Student: The target is the Kringle domain of human hepatocyte growth factor: CYRGNGKNYMGNLSQTRSGLTCSMWDKNMEDLHRHIFWEPDASKLNENYCRNPDDDAHGPWCYTGNPLIPWDYCPISRC

The starting minibinder is: SELERRVWLLLAVLARALQKERYKNWEFIKELAAELRDIKENSSYVFTEDERALAEKIFALVEEKDRELAQ

Structure prediction before any mutation:
Amino acid sequence: CYRGNGKNYMGNLSQTRSGLTCSMWDKNMEDLHRHIFWEPDASKLNENYCRNPDDDAHGPWCYTGNPLIPWDYCPISRC
Amino acid sequence: SELERRVWLLLAVLARALQKERYKNWEFIKELAAELRDIKENSSYVFTEDERALAEKIFALVEEKDRELAQ
């Protein structure tokens, strides 16, 4: 489970609620996020784990590498 | 390849930023969309059907938002 909006979620889930495997976070993506989002937290973006770098109110998410569903929330419940 | 990776990054980041309408710098979003269009039109990378469809949706959203901000 996650608390709040899941900005501090550090679990190892790596699959979206739609069943897609999360793509790896990488340095170029972190750079883009710093220019795009308010106060992004890149220090927690590791591996291909679900994270919430832009403080989305609906919880942790990831990119998928699938143009049909380019990103999606992860099936993690609030505590 | 680096070009394939760049296309993936642009598609993914733009899709989320535009769909959530969460971004602090509209001009930077437009710069990324212009880069994506340049790759689509002027590079050797061949977009798949699905990538092309997402790119076209991204371009349409950028155009729509640009019109809104001009008002």

All structures and outcomes here come from computed predictions, not measurements.

Is predicted binding better with E49P? Binder E49, in helix 3, makes no steady target contact.

Tutor: No, about the same. Proline makes none either, which probably explains why. The starting design remains the parent, the best design so far.

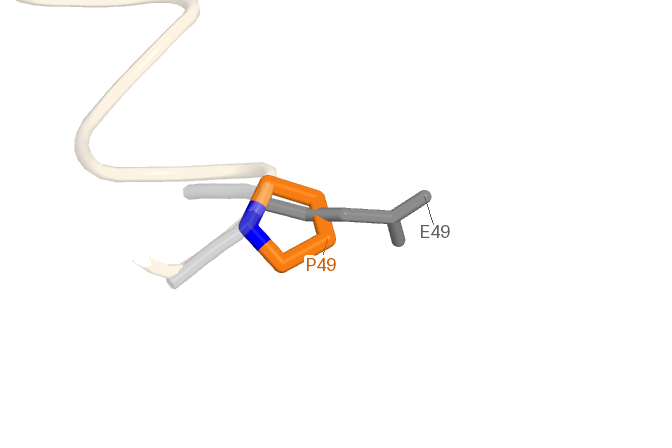
E49P, with the old side chain gray and the new orange; target residues, blue in close-ups, are too distant to appear. Here and below, any dashes link polar atoms that lie close in one sampled model; a bond that most other predictions lack is treated as absent in the text.

Student: Does R22L affect predicted binding? This loop arginine hydrogen-bonds to the backbone of target D54.

Tutor: It doesn't appear to, so the parent stays. Leucine rests against target F37 and D54, but binder K24 loses its hydrogen bonds to the target backbone. Gains and losses may cancel.

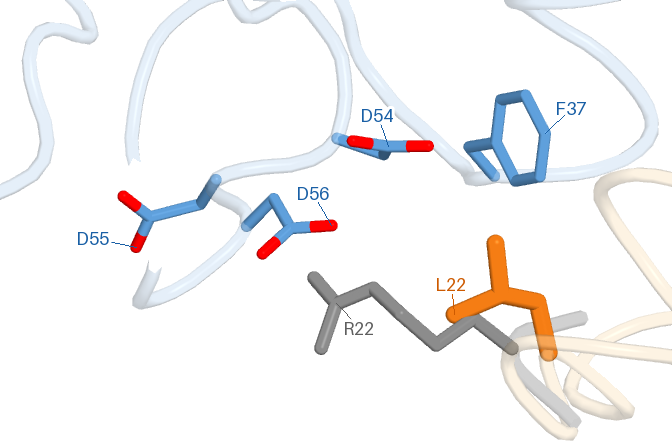
R22L beside target F37, D54, D55 and D56.

Student: Which is predicted to bind more tightly, the L54W variant or the parent? In helix 3, L54 lies against target P67 and P70.

Tutor: The parent. Tryptophan keeps only P70, and binder R5 loses its salt bridge to target D26. The larger ring probably fits poorly against the prolines.

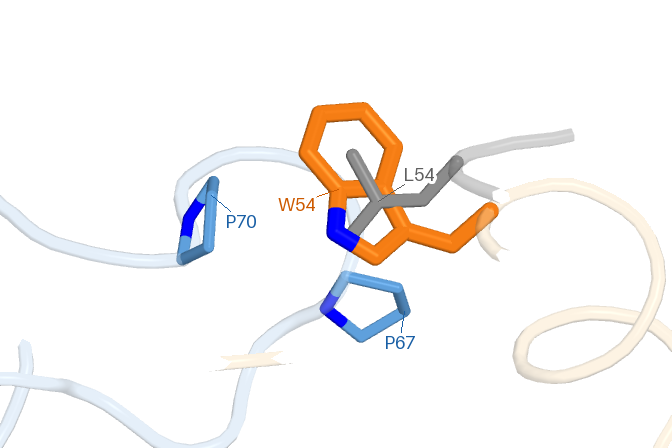
L54W beside target P67 and P70.

Student: Is predicted binding better with R16W/A17M/F28T? In helix 1, R16 forms salt bridges with target D54 and D56 and touches W61, Y63 and W71, while A17 grazes target I36 and F37. F28, in helix 2, meets target L32, H35 and I36.

Tutor: No, worse. W16 keeps the aromatic contacts without the salt bridges, M17 reaches target I36, and T28 retains only I36. Bulk at 16 or lost packing at 28 could be responsible, but no replacement is isolated.

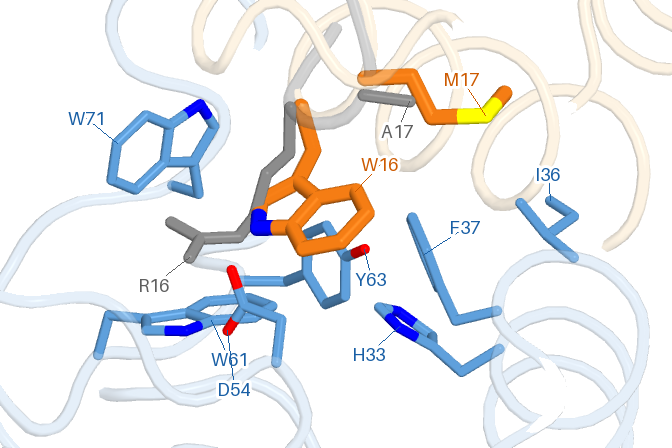
R16W and A17M among target I36, F37, D54, W61, Y63 and W71.

Student: Tell me whether A12L/K20V/R22N affects modelled binding. In helix 1, A12 touches target Y63, and K20 pairs with target D56, lies against W71 and hydrogen-bonds to Y73. Binder R22 bonds to the target's D54 backbone.

Tutor: It seems to: predicted binding weakens slightly. L12 adds target M29 and P70, V20 keeps only W71, and N22 touches target F37. Lost polar contacts may outweigh the added packing.

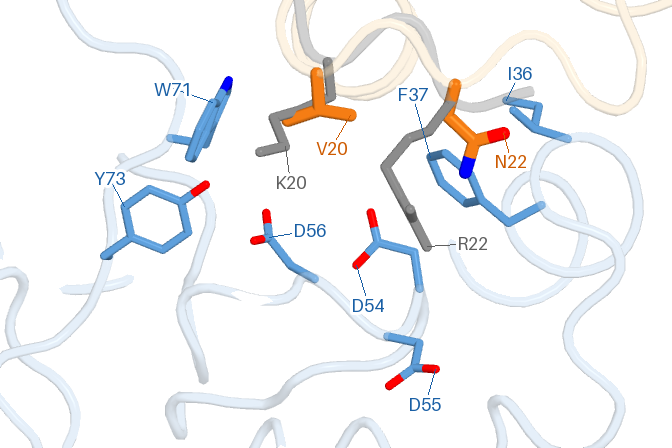
K20V and R22N near target F37, D54, D56, W71 and Y73.

Student: Compare E4R/Q19D/R22L with the parent: which is expected to bind more tightly? In helix 1, E4 has no steady contact and Q19 hydrogen-bonds to target W71. Binder R22 still has its backbone bond.

Tutor: The variant, which becomes the parent. R4 makes no steady contact, D19 both bonds to and leans on target W71, and L22 meets target F37 and D54. Binder W8 also gains target P67. R22L alone changes little, so the benefit presumably involves the other replacements or the combination.

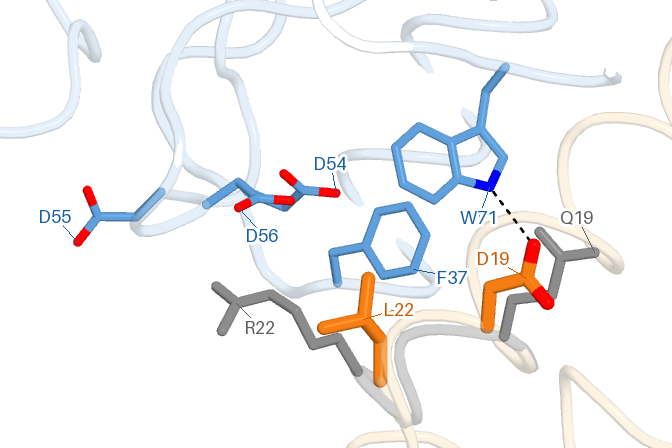
R22L and Q19D with target F37, D54, D55, D56 and W71.

Student: Does L9M improve predicted binding? L9, in helix 1, sits against target N28, M29 and L32.

Tutor: No, it is far worse, and the binder can no longer be placed reliably on the target. The contacts don't explain so large an effect from so mild a replacement.

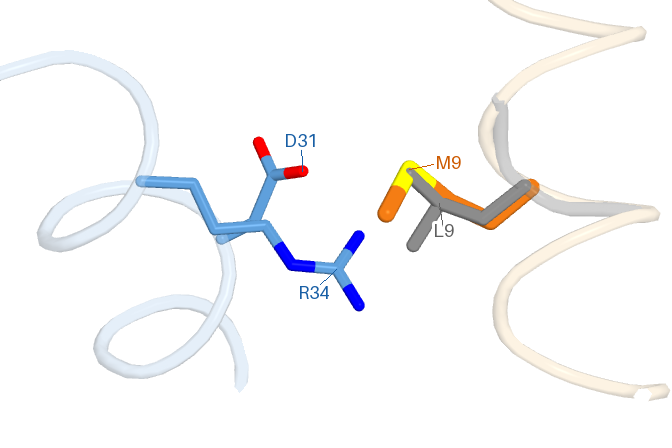
L9M, with the old binder laid onto the new pose, near target D31 and R34.

Student: Does W8K affect computed binding? W8, in helix 1, covers target G65, N66, P67 and P70.

Tutor: It doesn't appear to, and the parent stays. Lysine only brushes G65, while binder V13 and R16 gain target F37. Either those contacts compensate or the ring contributes little.

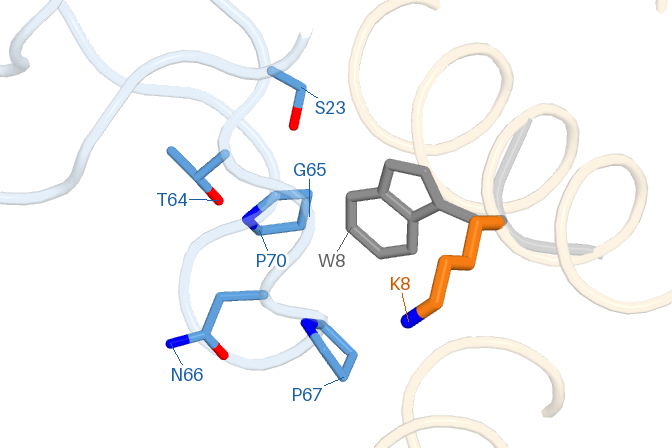
W8K beside target G65, N66, P67 and P70.

Student: Which has tighter predicted binding, D19Q/E51Q/L61A or the parent? D19 bonds to and touches target W71. In helix 3, E51 meets target P67 and L61 has no steady contact.

Tutor: Neither; they look equivalent, so the parent stays. Q19 keeps both W71 interactions, Q51 grazes P67, and A61 remains out of contact. A negative charge at 19 seems unnecessary.

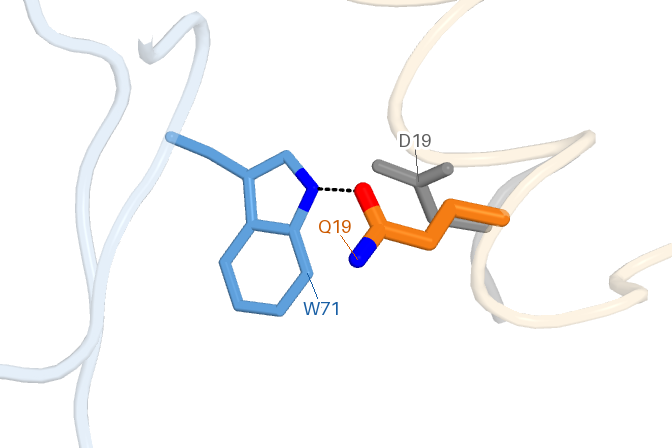
D19Q beside target W71.

Student: Is binding expected to improve with F28H? Binder F28 rests on target L32, H35 and I36.

Tutor: No, it is about the same, and F28 is kept. Histidine only skims H35 and I36, suggesting that close packing here is dispensable in this parent.

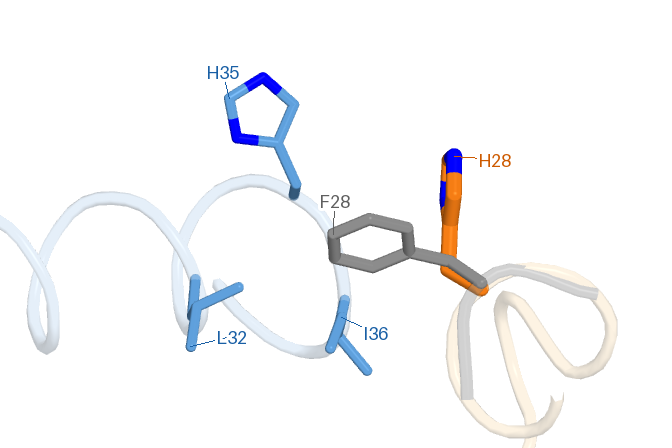
F28H beside target L32, H35 and I36.

Student: Tell me whether A17M alone affects predicted binding. In this parent, A17 has no steady target contact.

Tutor: Apparently not, so it isn't carried forward. Methionine reaches target I36 and F37, but binder W8 loses target N66, P67 and P70, possibly offsetting the gain.

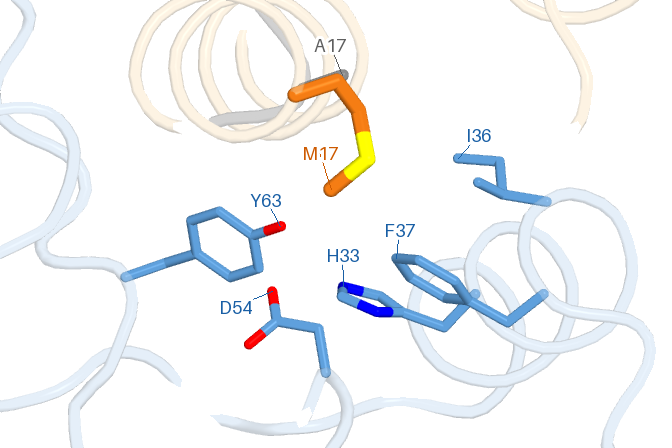
A17M near target H33, I36, F37, D54 and Y63.

Student: And A17I, replacing that same alanine: is the variant or the parent predicted to bind more tightly?

Tutor: The variant, which becomes the parent. Isoleucine makes only glancing contact with target I36. Its shorter, branched shape may suit this hydrophobic spot better than methionine's, though the contacts don't account for the gain.

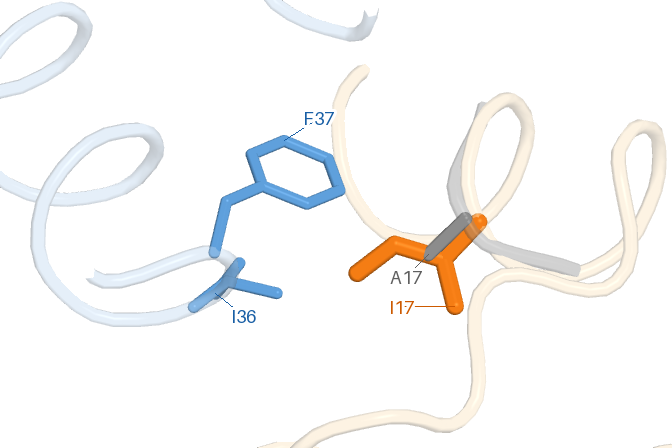
A17I beside target I36 and F37.

Student: Is modelled binding better with L9D/V13I/N25S? L9 touches target N28, M29 and L32; V13, in helix 1, touches target M29; and loop residue N25 touches target I36.

Tutor: No, about the same, so the parent stays. D9 keeps M29 but sits near the like charge of target D26. I13 contacts target M29, L32, H33 and I36, and S25 hydrogen-bonds to target W38 and the I36 backbone. These gains may offset a cost at 9, where leucine is evidently not always required.

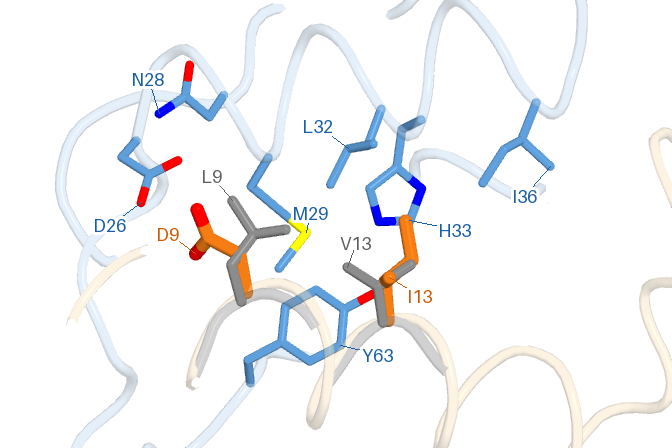
V13I and L9D among target D26, N28, M29, L32, H33 and I36.

Student: Does R16L affect predicted binding? Binder R16 forms salt bridges with target D54 and D56 and lies against W61, Y63 and W71.

Tutor: It seems to: predicted binding improves, and this becomes the parent. Leucine keeps all three aromatic contacts and adds target F37, while binder K20 now pairs with both aspartates. The aromatic pocket probably suits a medium-sized hydrophobic side chain when a nearby lysine satisfies the charges.

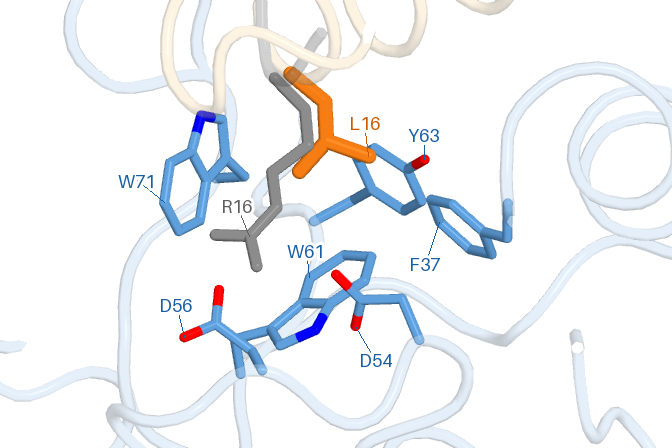
R16L among target F37, D54, D56, W61, Y63 and W71.

Student: Compare K20A with the parent: which is expected to bind more tightly? Binder K20 pairs with target D54 and D56 and rests against W71.

Tutor: The parent, by a wide margin. The variant has no dependable placement on the target. With R16 already gone, alanine likely leaves both aspartates without a partner. That would fit the much smaller loss in the variant containing K20V, which still has R16.

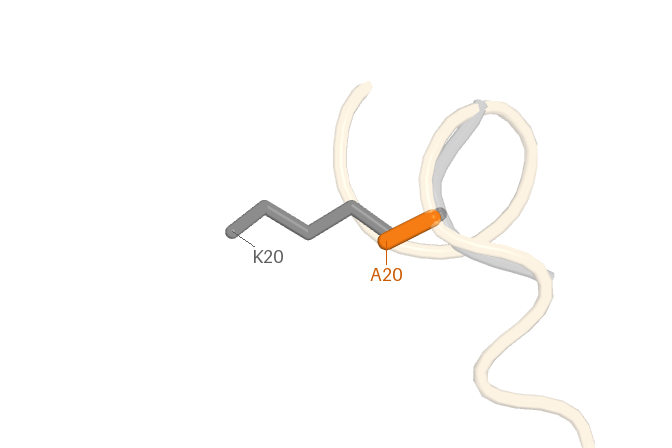
K20A, with the old binder laid onto the new pose and no target residue close enough to draw.

Student: Which design is best overall?

Tutor: The one carrying E4R/R16L/A17I/Q19D/R22L. Its interface is confidently modelled, and its predicted binding is far better than the starting design's. Its sequence is: SELRRRVWLLLAVLALILDKELYKNWEFIKELAAELRDIKENSSYVFTEDERALAEKIFALVEEKDRELAQ

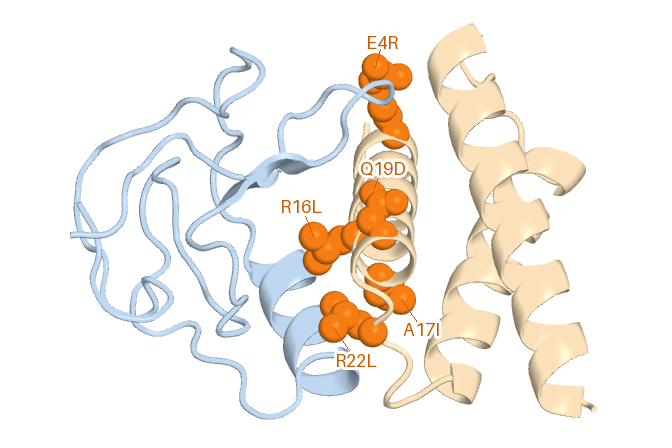
The final complex, with the target pale blue, the binder pale orange and side chains that differ from the start as orange spheres.

Student: What does this target want from a binder?

Tutor: The predictions favor an interface carried by helix 1: leucine at 16 against target F37, W61, Y63 and W71, isoleucine at 17 beside target I36, and lysine at 20 pairing with target D54 and D56. At binder position 19, either aspartate or glutamine can hydrogen-bond to W71. In helix 3, leucine at 54 suits target P67 and P70. Binder positions 8, 22, 28 and 49 each tolerate a quite different side chain.

The predictions argue against tryptophan at binder position 54, methionine at 9, and removing the last positive charge that faces the target's two aspartates.